# Tuning a minibinder against a ricin B lectin domain

The target is a ricin B lectin domain-containing protein from Rhizoctonia solani. The site is a patch of strands and loops, which a 64-residue minibinder meets with two helices. All structures and outcomes here are computed, and none has been tested experimentally.

Target sequence: MSLSAGVYRIKNVDSGTYLVLPSSAKDTVIVCAAAPATDKKSLWRLVPSGGKFKLKNLEFNQECTIQGTTYAVAAASGYEWNFLSAGSGAHYIDSGINGVVIQKQKAELGAVTGANHQKWVFETAK

Starting binder: SLMERLLRRGLRHFAAMLPKHRRKLRRAIRDGESPAAIRQARADVRYYARNLRAVRRALRKEQQ

Co-folded model of the target and the binder:
């Protein structure tokens, strides 16, 4: 099922923890952590952009992007992500570049392999 | 399958990029680039090598 624009908590299938932007500093690496449903640091707006989506953090109004080849970090203008079905209501957060997706809990980029740490459940907020 | 197609895309990418990054590292060392630049180039080589191994392993499982 494709995702619609809206506000979501983004849960890692492997860890059960949520994508969080922990600070407003430039190039802050996005992490997974336990977070209450009201914590805006764990809330992300899916903003339509060019047939894809940007991920905008509600606490800091910064967007998820790629730093170099390796890390998912915060920036003023974010990357345009695809969300590919991974089954069971989960998705890959796909860069659109050669099978590279967001993975693990210090959020990084890696080759898609089907591992649970590459799968994310988008839970509608409110 | 969709998973096999994604794995083969990743395989092509990482197999092509690993030697490019190995050459970039060798040039950085040869040209005396900063320690930080050499550390980053070495980390990039490890990144591509790690992901290439992961994709190969996953593709082997998919083809069993």
């Amino acid at each position: 099922m494709s995702l619609s624009a809206g506000v979501y908590r983004i849960k890692n299938v492997d860890s059960g923890t949520y994508l969080v932007l922990p600070s407003s500093a430039k190039d802050t690496v996005i992490v997974c952590a336990a977070a209450p449903a009201t914590d805006k640091k764990s809330l992300w707006r899916l903003v339509p952009s060019g047939g894809k989506f940007k991920l905008k953090n509600l606490e800091f109004n910064q967007e998820c992007t790629i730093q170099g080849t390796t890390y998912a970090v915060a920036a003023a203008s974010g990357y345009e992500w695809n969300f590919l079905s991974a089954g069971s209501g989960a998705h890959y957060i796909d860069s659109g570049i050669n099978g590279v997706v967001i993975q693990k809990q210090k959020a990084e980029l890696g080759a898609v392999t089907g591992a649970n740490h590459q799968k994310w459940v988008f839970e509608t907020a409110k | 399958s969709l998973m096999e197609r994604l794995l083969r895309r990743g395989l092509r990418h990482f197999a092509a990029m690993l030697p490019k990054h190995r050459r970039k590292l060798r040039r950085a060392i040869r040209d005396g680039e900063s320690p930080a630049a050499i550390r980053q180039a070495r980390a990039d080589v490890r990144y591509y090598a790690r992901n290439l191994r992961a994709v190969r392993r996953a593709l082997r499982k998919e083809q069993q």

Mutations always refer to the binder. The starting design serves as the first lead, and each candidate is made from the current lead and compared with it.

## Y47Q + A58M

Q: In helix 2, Y47 packs on target T69 and L109 and hydrogen-bonds to their backbones, while A58 rests on target T113. Should I worry about Y47Q + A58M?

A: Yes, binding is predicted to worsen sharply, and no reliable pose emerges. Glutamine may lack tyrosine's reach, or methionine may crowd T113.

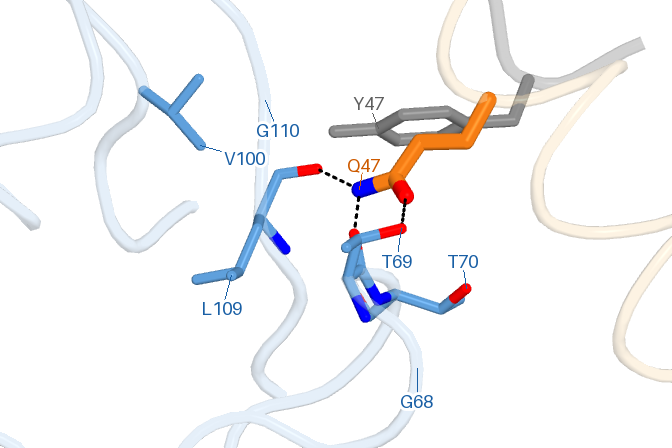
Y47Q beside target T69 and L109, with the old side chain gray, the new one orange and target residues blue. Dashes in these pictures mark polar contacts in a single prediction; only those that persist from model to model count as bonds in the text.

## M3L + R9Y

Q: In helix 1, M3 packs on target Y92 and G114, and R9 only grazes target N98 and G99. Does M3L + R9Y damage the interface?

A: No, it is predicted to benefit binding and becomes the current lead. L3 retains only G114, but Y9 packs on N98, and binder R50 no longer sits near the like-charged target K104. The added ring contact may help, though neither mutation is isolated.

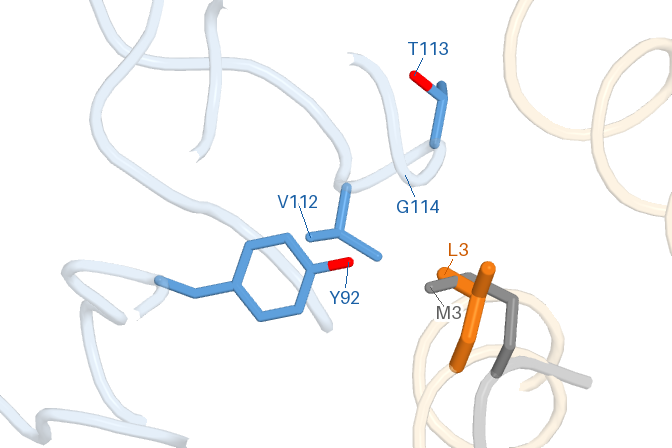
M3L with target Y92 and G114.

## V55R + A58N

Q: Helix 2's V55 brushes target A111, V112 and T113, and A58 sits against T113. Is my colleague right that V55R + A58N should bind more poorly?

A: Yes, far more poorly by prediction, with no dependable placement of the binder. Larger polar side chains may be hard to fit and hydrate against this loop.

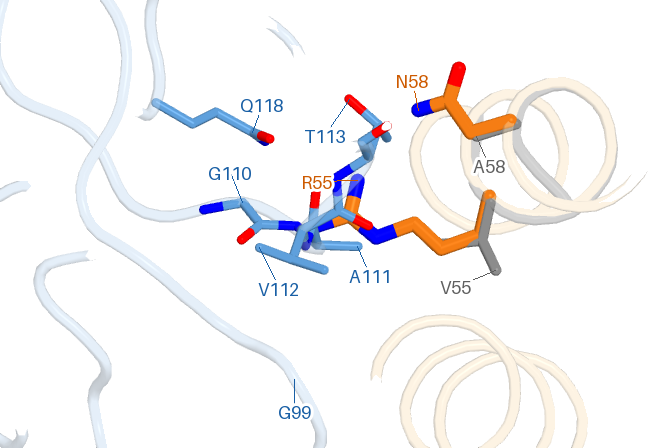
V55R + A58N laid onto the earlier design's pose, near target A111, V112 and T113.

## L7V + A15G

Q: In helix 1, L7 lightly touches target V112 and T113, and A15 has no steady partner. How is binding affected by L7V + A15G?

A: Positively, in the model, making this the current lead. V7 has the same light contacts, G15 has none that last, and binder R50 is back near target K104. The contacts do not explain the gain.

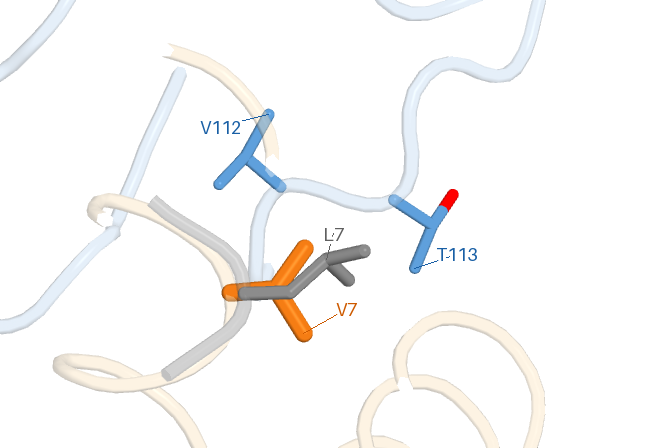
L7V with target V112 and T113.

## H13G + N51D

Q: H13 in helix 1 packs on target N98. N51 in helix 2 packs on target A111 and hydrogen-bonds to its backbone. What would you expect from H13G + N51D?

A: Expect weaker binding. D51 keeps both interactions, while G13 scarcely reaches N98, which binder F14 now contacts. Losing the histidine ring, loosening the helix with glycine or partly burying a charge could each contribute.

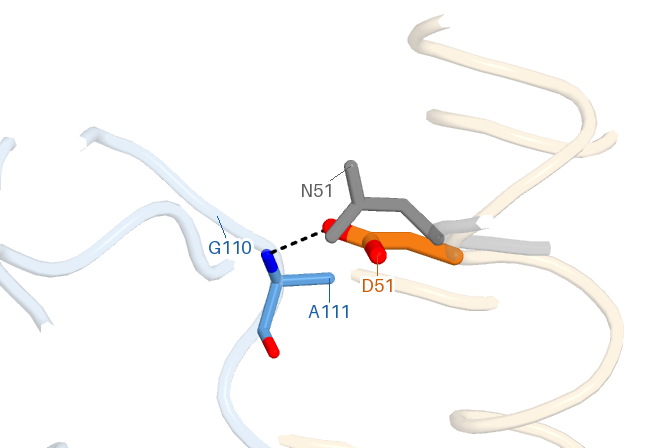
N51D with target G110 and A111.

## L6I + Y47M

Q: Helix 1's L6 packs on target L84 and V112, and Y47 bonds to the backbones of target T69 and L109. Might L6I + Y47M wreck binding?

A: Yes, the predicted loss is large, and the pose becomes uncertain. Methionine has no hydroxyl to make tyrosine's hydrogen bonds, and isoleucine's earlier branching may also fit poorly.

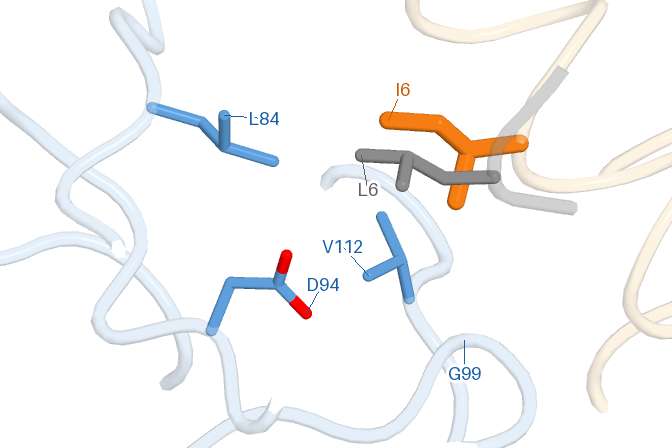
L6I with target L84 and V112.

## H13Q + V55F

Q: H13 lies against target N98, while V55 skims target A111 to T113. Can you tell me whether H13Q + V55F harms the interface?

A: It does: modelled binding suffers greatly. Q13 still packs on N98, and F55 reaches target G99 and A111. However, binder F14 loses A111, and binder G10 loses its backbone hydrogen bond to N98. The new ring may displace better contacts than it makes.

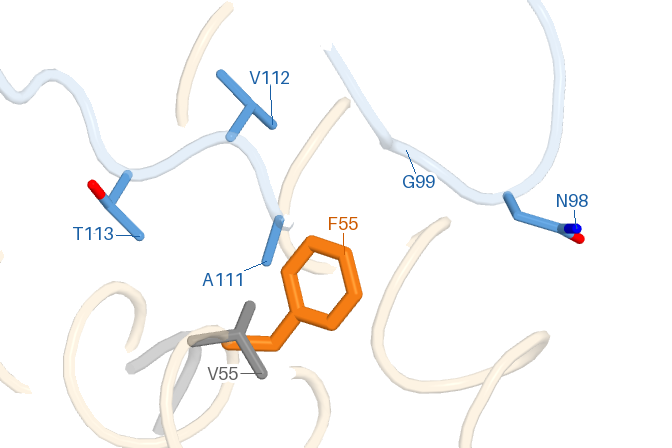
V55F with target N98, G99 and A111.

## Y9E + F14Q

Q: In helix 1, Y9 packs on target N98, and F14 on target V100 and A111. A colleague expects Y9E + F14Q to bind less well. Do you agree?

A: Yes, the prediction is weaker. E9 keeps N98 and Q14 keeps A111, but the V100 contact goes, as do the hydrogen bonds from binder G10 to N98 and binder N51 to A111. Glutamine probably covers this nonpolar spot less well than phenylalanine.

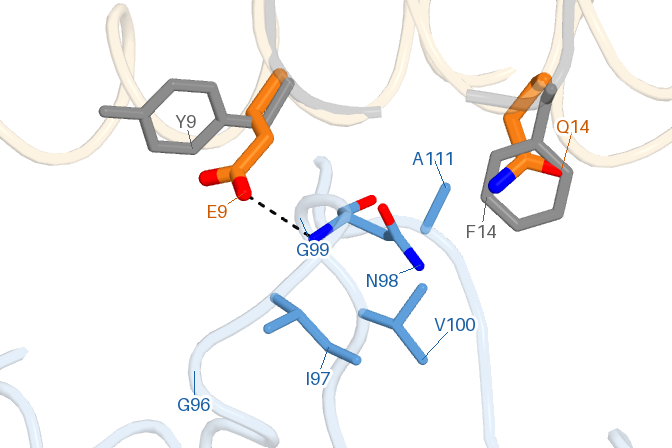
Y9E + F14Q with target N98, V100 and A111.

## G10Q + H13G

Q: G10 in helix 1 makes a backbone-to-backbone hydrogen bond with target N98, on which H13 packs. What does G10Q + H13G do to binding?

A: It is computed to weaken it severely, leaving no trustworthy pose. Glycine lets backbones approach closely, so glutamine may block that approach. H13G also appears in an earlier setback and may share the blame.

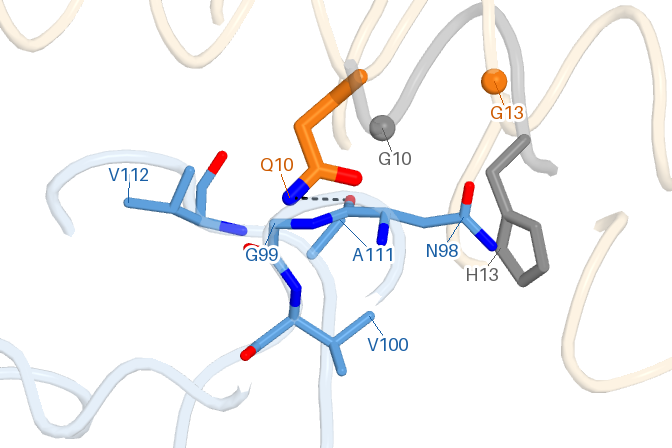
G10Q + H13G with target N98 and G99.

## Y9R + H13Y

Q: Y9 and H13, a helical turn apart, both rest on target N98. What would you expect if Y9R + H13Y were applied?

A: Expect stronger binding, and this pair is carried into the current lead. R9 forms a salt bridge with target D94, packs on target G96 and I97, and hydrogen-bonds to both backbones. Y13 packs on I97, and binder L6 gains target Y92, although G10's bond to N98 is lost.

Arginine's broad, charged tip suits an acid beside backbone carbonyls. Yet the starting R9 makes none of these contacts, so its surroundings, perhaps Y13, appear to matter.

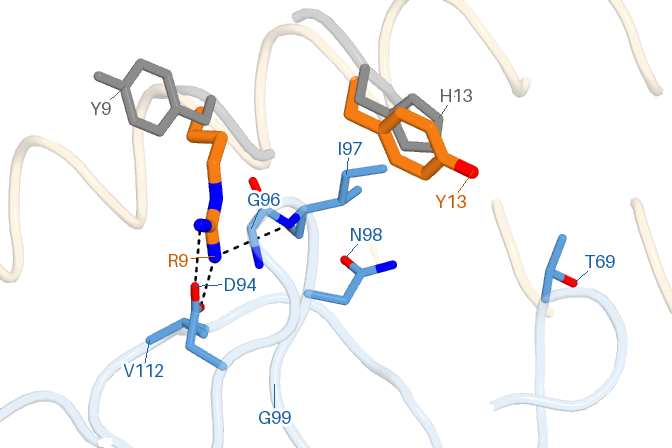
Y9R + H13Y with target D94, G96, I97 and N98.

## Y13H + N51M

Q: Y13 packs on target I97, and N51 is hydrogen-bonded to the backbone of target A111. Is Y13H + N51M cause for concern?

A: Yes, predicted binding drops steeply. M51 packs on target G110 and A111 without the hydrogen bond. H13 returns to target N98, and binder R9 lets go of I97. Both helices lose a polar anchor, which plausibly explains the drop.

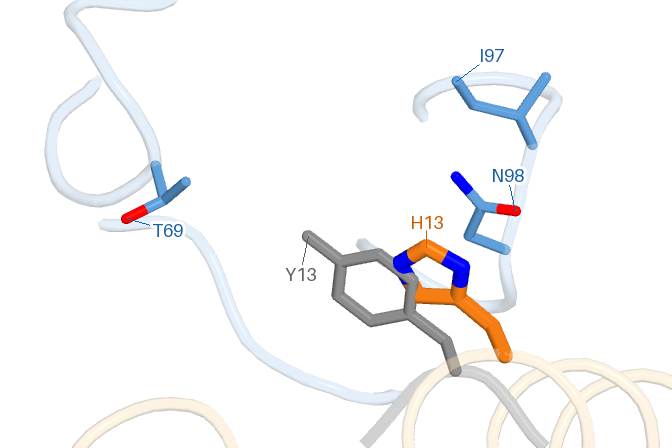
Y13H with target I97 and N98.

## F14L + N51Y

Q: F14 now contacts target N98 and A111, and N51 bonds to A111's backbone. Does F14L + N51Y hurt the interface?

A: Yes, binding is expected to suffer badly, and the model finds no convincing pose. Tyrosine may be too long for asparagine's close hydrogen bond, while leucine offers less surface than phenylalanine.

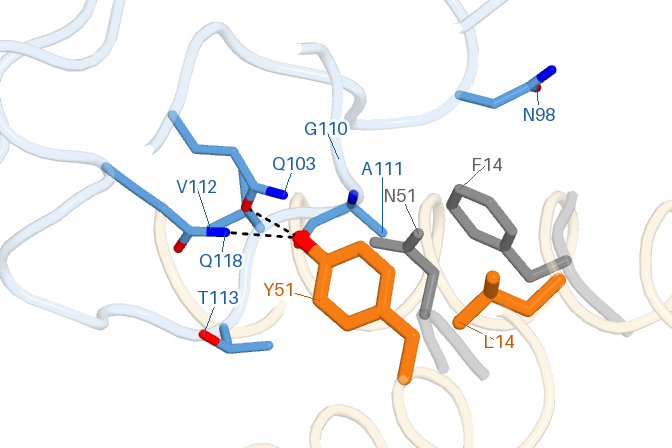
F14L + N51Y with target N98, G110 and A111.

## F14Q + A54E

Q: F14 packs on target N98 and A111, while helix 2's A54 just brushes target T113. Is it true, as my colleague thinks, that F14Q + A54E should bind more weakly?

A: The prediction sides with your colleague. Q14 keeps only A111, and E54 still hardly meets T113. As in the other F14Q candidate, binder N51 loses its bond to A111, suggesting that the ring helps seat helix 2.

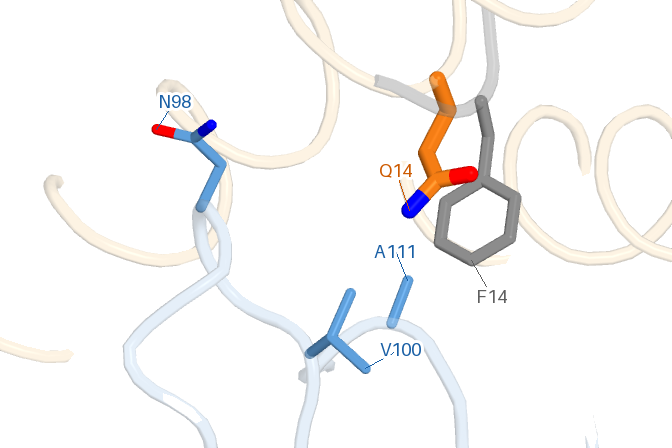
F14Q with target N98, V100 and A111.

## L3Y + Y13K

Q: L3 lies on target T113 and G114, and Y13 on target I97. How does binding respond to L3Y + Y13K?

A: Very negatively, by prediction. Y3 adds target V112 and a hydrogen bond to T113's backbone. But K13 moves to target N98, and binder R9 loses its backbone bonds to target G96 and I97. Those losses may outweigh the gains at position 3.

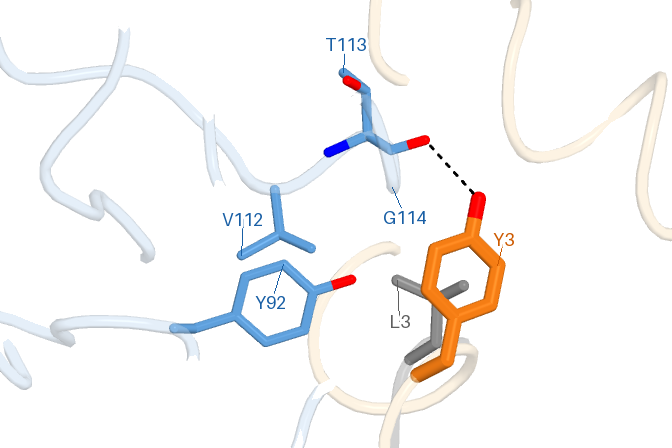
L3Y with target V112, T113 and G114.

## R9Q + V55L

Q: R9 pairs with target D94 and bonds to the backbones of target G96 and I97, while V55 grazes target A111 and T113. What should R9Q + V55L bring?

A: Expect binding to weaken. L55 packs on A111, but Q9 merely rests on target N98, and binder Y13 leaves I97. Glutamine is shorter and neutral, so the missing salt bridge and hydrogen bonds are the likely cost.

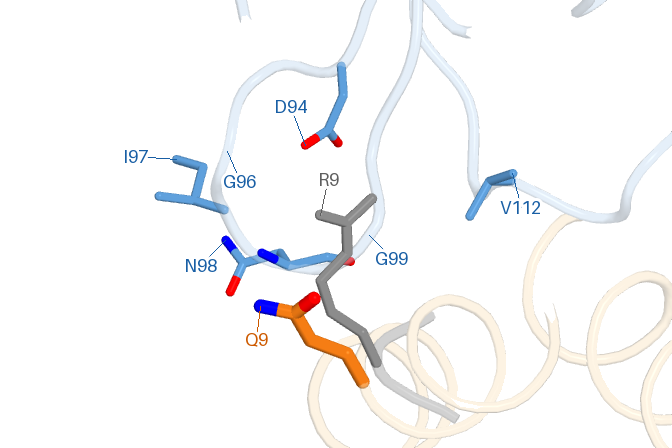
R9Q with target D94, G96, I97 and N98.

## R9K + A54R

Q: R9 engages target D94, G96 and I97, and A54 is in faint contact with target T113. Should R9K + A54R worry me?

A: Yes, modelled binding is much worse, with no settled pose. Lysine keeps the charge but lacks arginine's flat spread of hydrogen-bond donors. R54 could also crowd T113, so lysine's share is unclear.

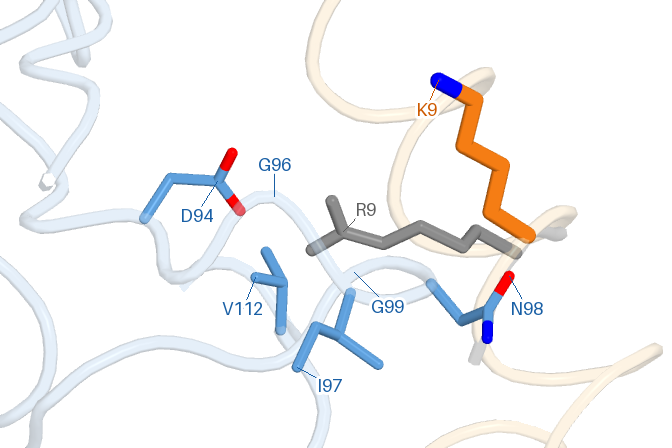
R9K with target D94, G96 and I97.

## L3I + F14T

Q: L3 contacts target T113 and G114, and F14 contacts target N98 and A111. Would L3I + F14T damage the interface?

A: Yes, heavily, according to the prediction. I3 keeps only G114, T14 hardly reaches A111, and binder R9 loses target I97. Threonine is probably too small to replace the ring, and both new residues are β-branched, which helices tend to disfavor.

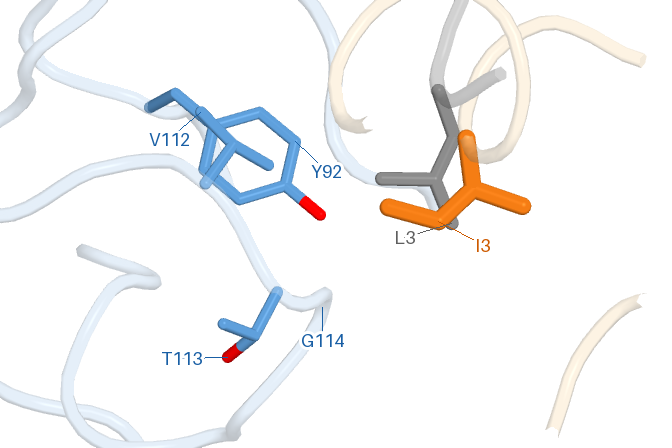
L3I with target T113 and G114.

## N51W + V55I

Q: N51 packs on and bonds to target A111, and V55 skims A111 and target T113. My colleague predicts poorer binding for N51W + V55I. What is your opinion?

A: The computed result is far poorer, and the binder's placement is unresolved. Tryptophan likely overfills the space beside A111, though isoleucine's added bulk may contribute.

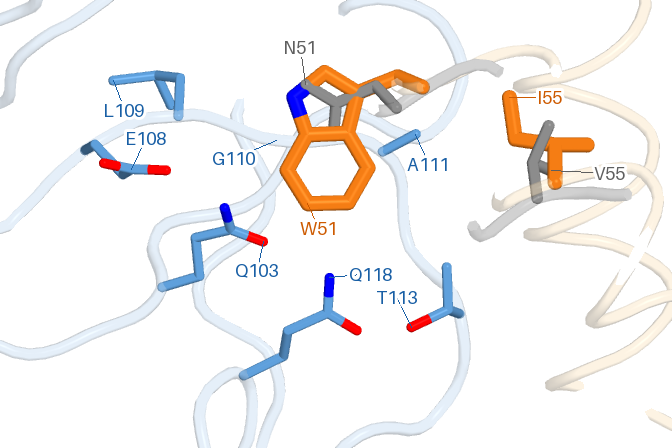
N51W + V55I with target G110, A111 and T113.

## V7M + F14L

Q: V7 grazes target V112 and T113, and F14 packs on target N98 and A111. How is binding affected by V7M + F14L?

A: It is predicted to fall a long way. M7 packs on T113, but binder L3 loses that contact and L14 only skims A111. Binder R9 loses its salt bridge to target D94 and its bond to target G96. More bulk at 7 and less at 14 may shift helix 1.

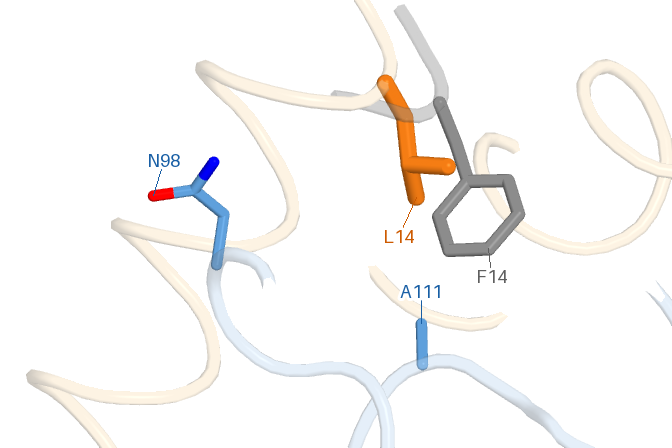
F14L with target N98 and A111.

## What the target favors

The best design overall is the Y9R + H13Y candidate. It has a confidently modelled interface and is predicted to bind far better than the start. With position 9 back to arginine, its net changes are M3L + L7V + H13Y + A15G.

Final binder: SLLERLVRRGLRYFGAMLPKHRRKLRRAIRDGESPAAIRQARADVRYYARNLRAVRRALRKEQQ

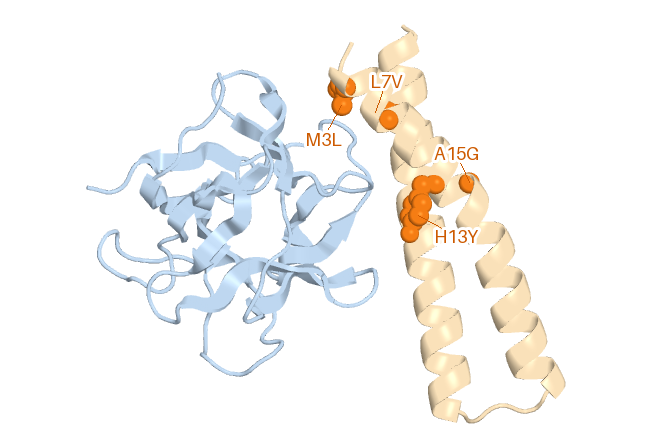
The final complex, with the target pale blue, the binder pale orange and side chains that differ from the start as orange spheres.

Because mutations come in pairs, preferences at single positions remain inferences. On helix 1, the predictions favor arginine at 9, reaching target D94 and the backbones of G96 and I97, beside tyrosine at 13 on I97. They favor phenylalanine at 14 against target N98 and A111, and leave room at 10 with glycine. Leucine at 3 covers target T113 and G114, and leucine at 6 covers target L84, Y92 and V112.

On helix 2, they favor tyrosine at 47 and asparagine at 51, hydrogen-bonded to the backbones of target L109 and A111. Binder R50 adds a salt bridge to target E108. Small side chains at 54, 55 and 58 appear to suit the target's A111 to T113 loop.

The predictions argue against enlarging those small residues, putting bulky groups at 51, removing the rings at 13, 14 or 47, and gaining packing at the expense of the polar contacts at 9 and 51.